Q: The target is a plant bHLH transcription factor ACT-like domain-containing protein from lamiids, possibly just one domain of it.

Target sequence: MHRRMAMHRKLQILRTLTKSKSVKKSSIIMDAFLYIYKLRLQVEAIQKEYQHLINHIQEVKVEKVGTGYLLVRITCKKGENLLVSILEAFEEMNLNVLQARVTSKHFFGMEAIVQADIDASILNQAIRKIIERQAEYN

Starting minibinder: MSEKEDETDEEEEIIRLLKSIKKELESNSKLKEYVKIFKKLLENNNFEKIREVIEKFEKEDKQ

Computed backbone of the complex, before any changes:
């Protein structure tokens, strides 16, 4: 009972999470700051590795999914004008977008069903040129 | 302006920071696992699987 009253629940949490063997509050807090700093270094290393990796992910796939319909799948590095540029190209080609899903938190991802009379390879090349122009580096 | 480290609920602030970095680390620990998977899938040009993994990753990170 008395030992628990001398050690706050908050201090117990810090001590457990940091594997501190200190008993003094100030030492436990110091260990917590060092632990937090170490965790930040780990997070930064993971994020740098991730950024290097996503620069190499680029996929454009255009498939026929029925007469007059194409399935478009795009996965690549994010770009601030990428979605707008792709949609502008669809309008210039007179494509009718029936469904579209777009994600852009970590990657640019798009999956769309479009009504089109053009060959899948023509649409594929057009999309690839837009992505390569946006990326500037390949 | 002078402030002692144990003047107020500094323990609460440190616990909040620790909880924040722990949540960030958990998200980034999952990211590290995804990076390993992405590397293998890229070597095999398996972009259908890469897209599935990305969608899972972004869905989990949204929550």
């Amino acid at each position: 009972m008395h030992r628990r009253m001398a050690m706050h629940r908050k201090l117990q949490i810090l001590r457990t999470l940091t594997k501190s063997k200190s008993v003094k509050k100030s030492s436990i807090i110091m260990d917590a700051f060092l632990y937090i700093y170490k965790l930040r270094l780990q997070v930064e290393a993971i994020q740098k590795e991730y950024q290097h990796l996503i620069n190499h992910i680029q996929e454009v796939k255009v498939e026929k999914v029925g007469t007059g319909y194409l399935l478009v799948r795009i996965t690549c590095k994010k770009g601030e004008n990428l979605l707008v540029s792709i949609l502008e190209a669809f309008e210039e080609m007179n494509l009718n977008v029936l469904q579209a899903r777009v994600t852009s938190k970590h990657f640019f991802g798009m999956e769309a069903i479009v009504q089109a009379d053009i060959d899948a390879s023509i649409l594929n090349q057009a999309i690839r040129k837009i992505i390569e122009r946006q990326a500037e580096y390949n | 302006m002078s402030e002692k480290e144990d003047e107020t609920d500094e323990e609460e602030e440190i616990i909040r920071l620790l909880k924040s970095i722990k949540k960030e680390l958990e998200s980034n620990s999952k990211l590290k696992e995804y990076v390993k998977i992405f590397k293998k899938l890229l070597e095999n040009n398996n972009f259908e699987k890469i897209r599935e993994v990305i969608e899972k990753f972004e869905k989990e990170d949204k929550q």

A: All structures and binding effects here are inferred by computation, not observed.

Q: Is the swap I14E in the binder predicted to favour binding or disfavour it?

A: Disfavour it. I14, on the binder's first helix, rests against the target's L14 and F33. With glutamate there, the binder can no longer be placed reliably on the target, probably because a charge is costly to bury against such greasy side chains. The starting sequence remains the working design.

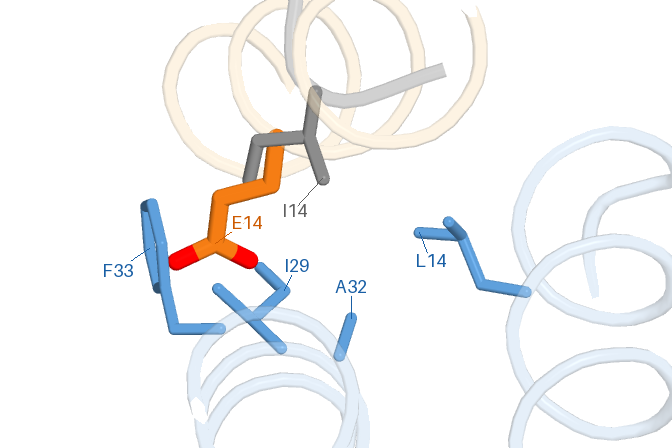
I14E laid onto the earlier pose, with the old side chain gray, the new one orange, and target residues L14, I29, A32 and F33 blue. Only one of the repeated predictions is pictured each time, with dashes for its possible hydrogen bonds; some don't hold up in repeat predictions, and the text doesn't count them.

Q: Could V35E cost the binder some of its modelled grip?

A: Yes, the predicted grip loosens. V35, further along the first helix, lies against the target's E49, Y50 and L53, whereas the variant has no dependable binding position. Glutamate would replace a nonpolar contact and bring a negative charge close to E49, and either could be the trouble. V35 stays.

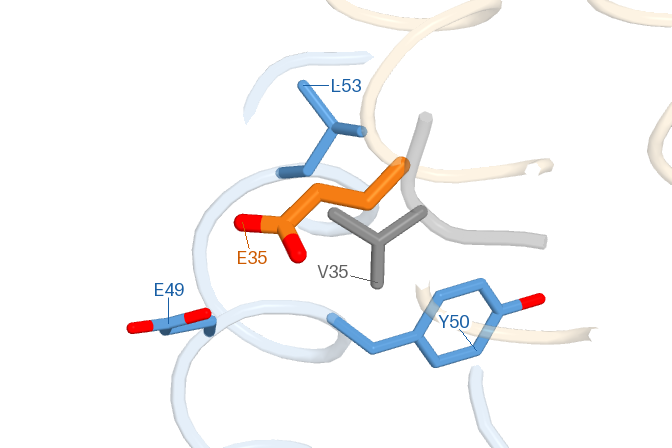
V35E beside target residues E49, Y50 and L53.

Q: What's the likely effect of I21W together with K22I?

A: Likely a loss in binding. On the first helix, I21 nestles among the target's I36, L39 and R40, while K22 only grazes its L17. The double variant's placement is too uncertain to read contacts from. Tryptophan may be too bulky, but the swaps come together, so neither can take the blame alone. Both are dropped.

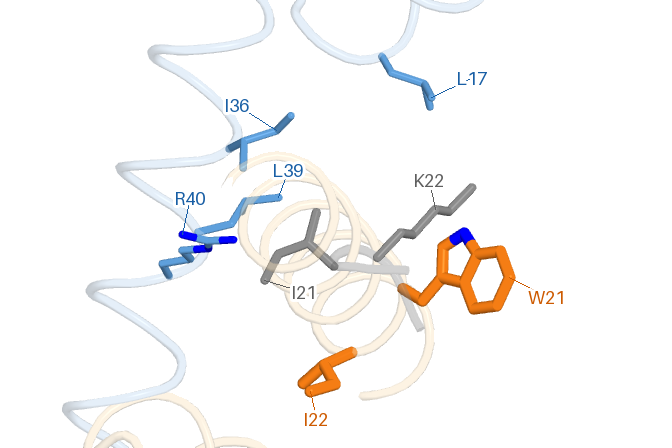
I21W and K22I laid onto the earlier pose, near target residues L17, I36, L39 and R40.

Q: How's predicted binding affected by S27K?

A: Positively. Neither serine nor lysine at this first-helix position makes a lasting contact with the target, so the interface doesn't explain the gain. Lysine generally suits a helix better than serine, which might help indirectly. S27K joins the working design.

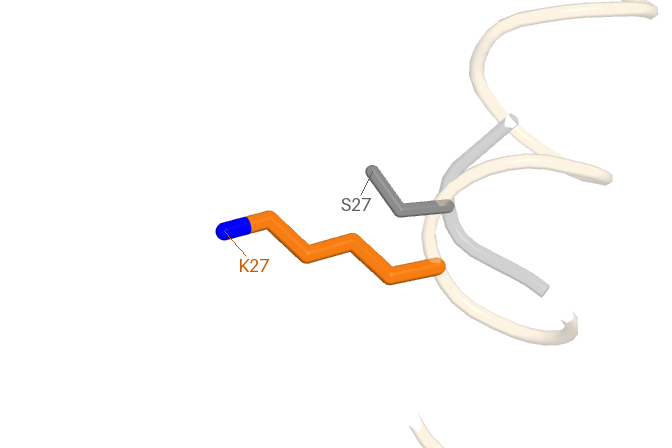
S27K, with no target residue close enough to be drawn.

Q: Is I54F tolerated without loss of predicted affinity?

A: Yes, with computed affinity about unchanged. The binder's I54, on its second helix, touches the target's F107. Phenylalanine keeps that contact and also reaches the target's own I54, I57 and H106, but the binder's F38 loses touch with I57. The larger ring may be partly taking over a neighbour's contact. The working design keeps isoleucine.

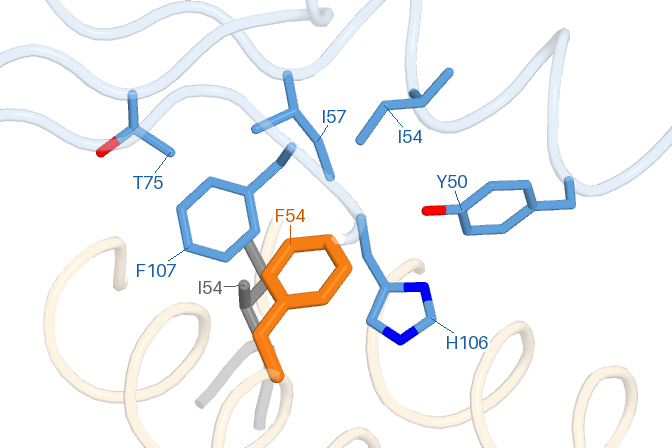
I54F among target residues Y50, I54, I57, T75, H106 and F107.

Q: Should R51K go into the affinity-maturation round?

A: Yes, it is predicted to boost binding. In the working design, R51 on the second helix sits near the target's R73, positive against positive. Lysine, though also positive, avoids that encounter and just brushes the target's F107.

The whole binder shifts, too. Its E11 trades a salt bridge with the target's K25 for one with K10, its E10 picks up K25, and its E12 gives up K10. Its I14 moves from the target's L14 to K10. The gain could come from eased repulsion, the new seating, or both. R51K is carried forward.

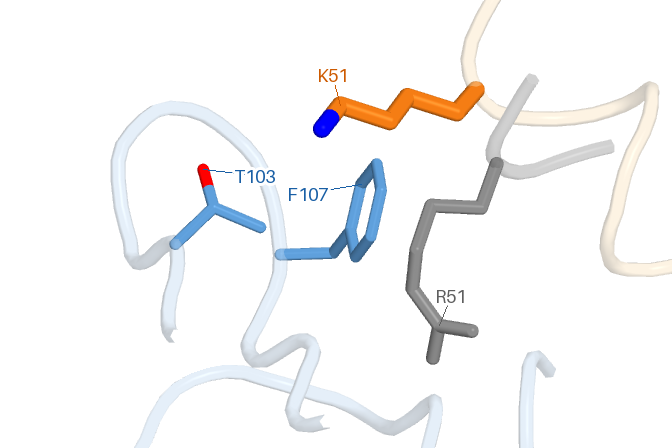
R51K near target residues T103 and F107, with the old binder laid onto the new pose.

Q: Do S20T and F47Y together favour binding or disfavour it in the predictions?

A: They favour it strongly. On the first helix, S20 only skims the target's I36 and R40, while threonine, with its extra methyl group, settles against I36. On the second, F47 lies along the target's I57, Q58 and E59. Tyrosine keeps those contacts, adds T75 and hydrogen-bonds to the backbone of Q58.

A ring with a polar tip plausibly suits this spot, where a target loop runs into a strand, but the credit can't be divided between the swaps. Both enter the working design.

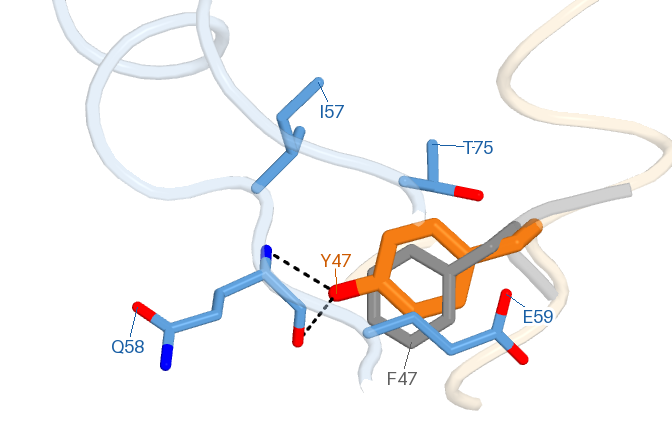
F47Y beside target residues I57, Q58, E59 and T75.

Q: Could N28K weaken the binder's computed grip?

A: Yes, the predicted grip loosens greatly. N28, on the first helix, hydrogen-bonds to the target's Q42 and leans on V43. Lysine keeps the bond but leans on I46 instead. Over on the second helix, the binder's F57 loses the target's I46 and Q47, and its E58 no longer rests against Y50. The swap seems to disturb how the two helices sit together on the target, so N28 stays.

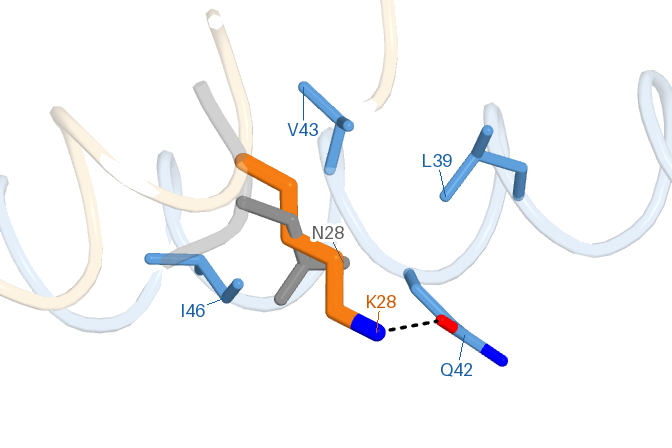
N28K near target residues L39, Q42, V43 and I46.

Q: What's the likely effect of N28Y?

A: Likely a large loss in binding. Tyrosine covers the target's Q42, V43 and I46 but lacks asparagine's hydrogen bond to Q42. Although the binder's K27 and L31 gain contacts nearby, its L42 loses the target's I57, its F57 loses I46, and its Y47 loses the bond to Q58. Extra contact in one place apparently fails to repay a poorer fit elsewhere. The swap is set aside.

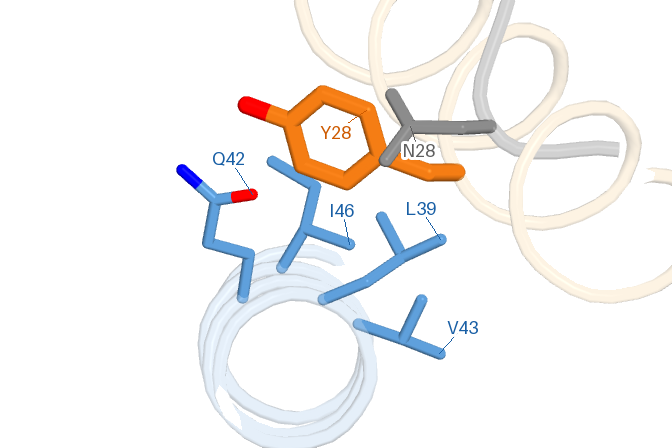
N28Y near target residues L39, Q42, V43 and I46.

Q: How's modelled binding affected by L42Q?

A: Negatively, and by a lot. L42, late in the first helix, fits against the target's L53 and I57. Glutamine makes only glancing contact with L53 and H56, and the binder's Y47 loses its bond to the target's Q58. A polar amide is probably a poor substitute for leucine on this hydrophobic patch. L42 is retained.

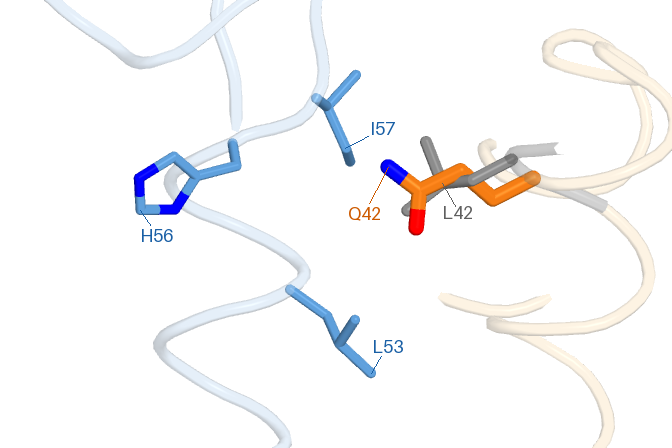
L42Q beside target residues L53, H56 and I57.

Q: Is K51H tolerated without loss of computed affinity?

A: No, predicted affinity falls. In the current working design, K51 lies against the target's T75 and F107, and histidine keeps only F107. The binder's L42 also lets go of the target's I57, and its Y47 of Q58. Lysine's slim, flexible chain may fit here in a way a short, rigid ring cannot, so it stays.

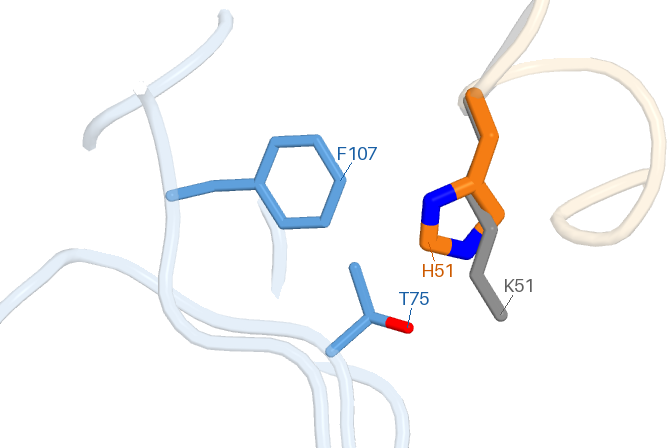
K51H beside target residues T75 and F107.

Q: Should N28D go into the affinity-maturation round?

A: No, it is predicted to undermine binding badly. Where asparagine engages the target's Q42 and V43, aspartate leaves the binder without a convincing placement. The two are nearly the same size, but aspartate is charged and cannot donate a hydrogen bond from its side chain. Taken with the lysine and tyrosine results, this suggests the site needs something both compact and neutral. N28 remains.

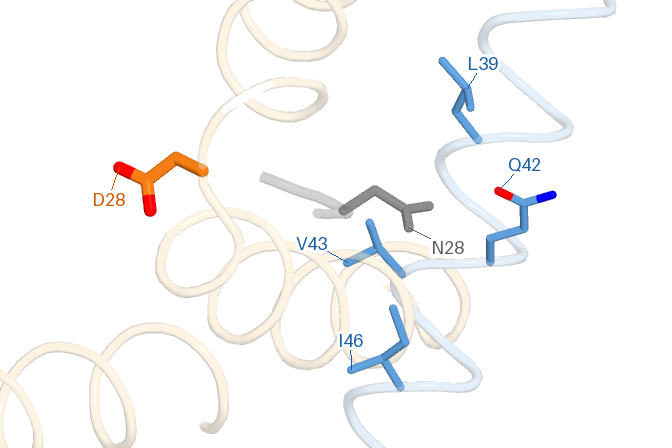
N28D laid onto the earlier pose, near target residues L39, Q42, V43 and I46.

Q: Is E58K expected to favour binding or disfavour it?

A: Disfavour it. E58, on the second helix, hydrogen-bonds to the target's Y50 and rests against both Y50 and H106. Lysine holds on to H106 alone. Glutamate can accept a hydrogen bond from a tyrosine hydroxyl and lysine's charged amine cannot, which may account for the loss. The working design keeps E58.

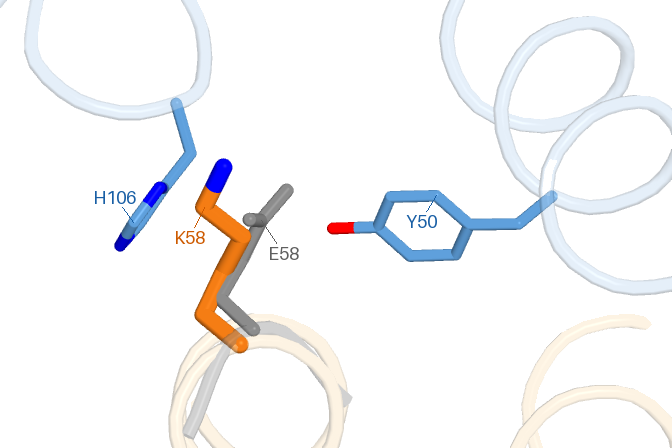
E58K beside target residues Y50 and H106.

Q: Could D61T cost the binder some of its predicted grip?

A: No, the modelled grip stays much as before. D61, near the end of the second helix, touches and hydrogen-bonds to the target's Q47, which threonine hardly reaches. Meanwhile the binder's L31 and K32 gain contact with the target's I46. Either those additions compensate or the bond is worth little. With no clear gain, D61 stays.

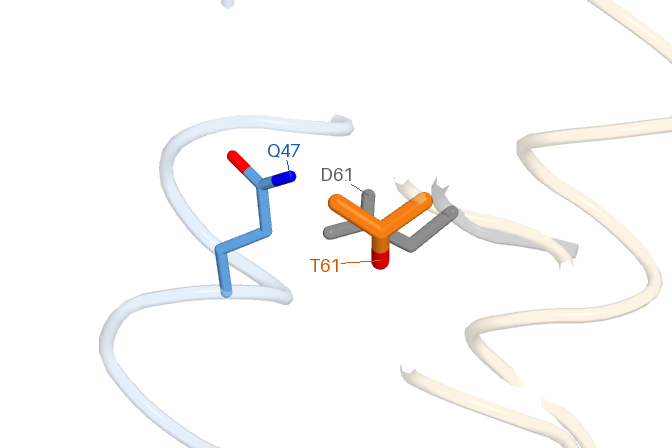
D61T beside target residue Q47.

Q: What's the likely effect of L42F combined with F57P?

A: Likely a large loss in binding. L42 normally meets the target's L53 and I57, and F57, on the second helix, spans its I46, Q47 and Y50. With both swapped, no trustworthy arrangement emerges. Proline removes the aromatic ring and tends to break helices, while phenylalanine may crowd leucine's spot, but this step can't separate the two. Neither is kept.

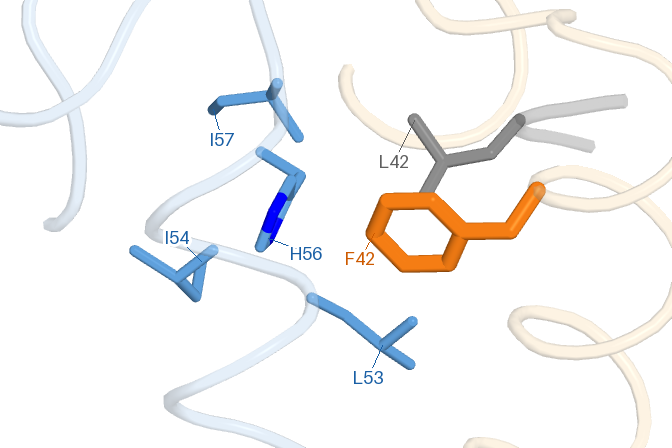
L42F laid onto the earlier pose, near target residues L53, I54, H56 and I57.

Q: How's computed binding affected by L31I?

A: Negatively. L31, on the first helix, only brushes the target's V43 and I46, and isoleucine sits more firmly against both. However, the binder's F57 loses I46 and its L42 loses the target's I57. Isoleucine branches closer to the backbone, which may nudge the helices out of their better fit. L31 stays.

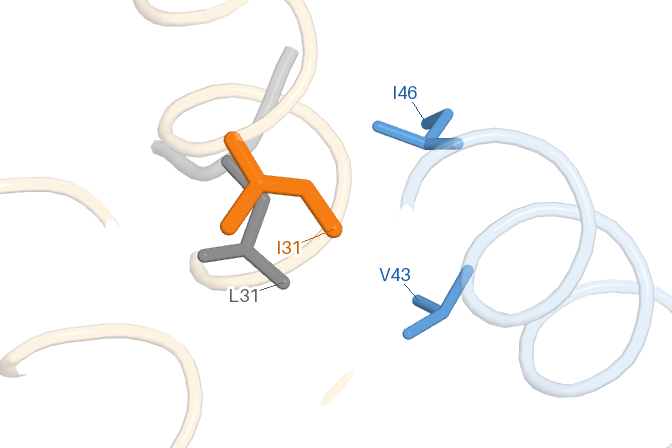
L31I beside target residues V43 and I46.

Q: Is E24R tolerated without loss of modelled affinity?

A: No, predicted affinity drops sharply. E24, midway along the first helix, lies against the target's L39 and R40 and forms a salt bridge with R40. With arginine, the binder's position becomes uncertain. Reversing the charge would turn that attraction into repulsion, which is the likely cause. E24 is retained.

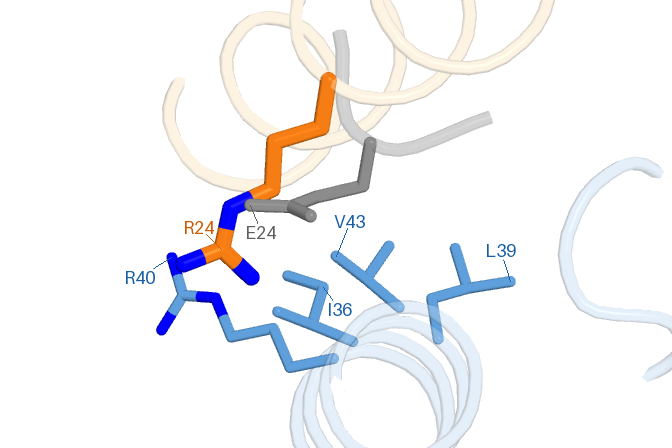
E24R laid onto the earlier pose, near target residues I36, L39, R40 and V43.

Q: Should L42V go into the affinity-maturation round?

A: No, it is expected to undermine binding. Leucine reaches the target's L53 and I57, but the shorter valine only grazes I57, and the binder's Y47 loses its hold on the target's Q58. As with glutamine, weaker contact here comes with the loss of that neighbouring bond. The position appears to need leucine's reach as well as its nonpolar character, so L42 stays.

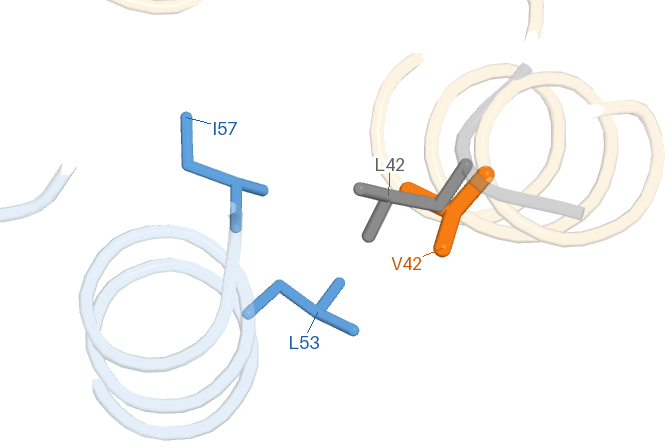
L42V beside target residues L53 and I57.

Q: Is D61H predicted to favour binding or disfavour it?

A: Neither, it seems. Histidine still touches the target's Q47 but lacks aspartate's hydrogen bond. The binder's N28 trades the target's Q42 and V43 for a bond to the backbone of L39, and its L31 and K32 gain I46. Like the threonine result, this suggests a forgiving position. The working design is unchanged.

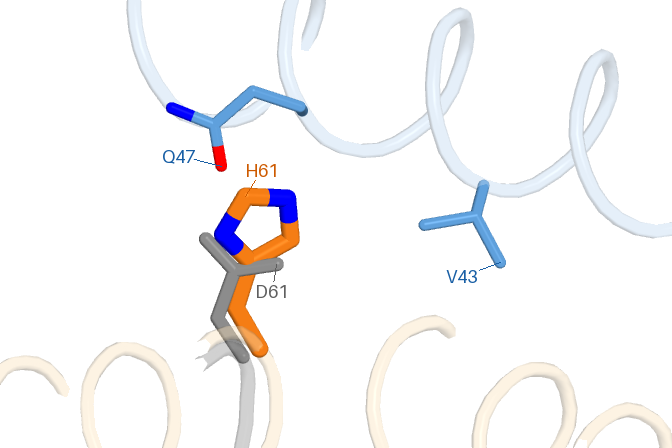
D61H near target residues V43 and Q47.

Q: Which design comes out best overall?

A: The one carrying S20T, S27K, F47Y and R51K. Its interface is confidently modelled, and it is predicted to bind far better than the start.

Final sequence: MSEKEDETDEEEEIIRLLKTIKKELEKNSKLKEYVKIFKKLLENNNYEKIKEVIEKFEKEDKQ

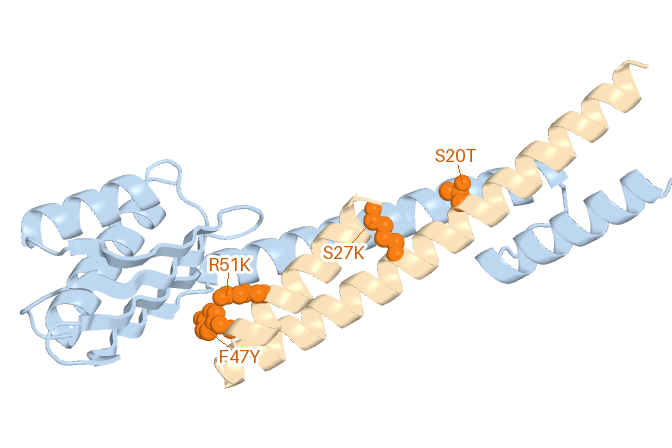
The whole final complex, with the target pale blue, the binder pale orange and the side chains that differ from the start as orange spheres.

Q: What does this target want from a binder?

A: The predictions favour a long nonpolar stripe on the binder's first helix. Its I14, L17, L18 and I21 cover target residues including L11, L14, F33 and I36, while its V35, F38 and L42 cover the stretch from Y50 to I57. Glutamate is disfavoured at binder positions 14 and 35, and leucine does best among the residues tried at 31 and 42.

They also favour well-matched polar partners: the binder's E24 opposite the target's R40, its E58 bonded to Y50, and its small, neutral N28 beside Q42. On the second helix, lysine is preferred to arginine or histidine at 51, and F57 supplies a broad aromatic contact. Tyrosine at 47 and threonine at 20 are favoured as a pair, and lysine at 27 helps without steady contact. Binder positions 54 and 61 leave some freedom.

The predictions argue against reversing the charges at 24 and 58, making 42 shorter or polar, and adding bulk or charge at 28. They also disfavour the pairs I21W with K22I and L42F with F57P, along with swaps that gain local contact while loosening the fit around the target's I46 and I57.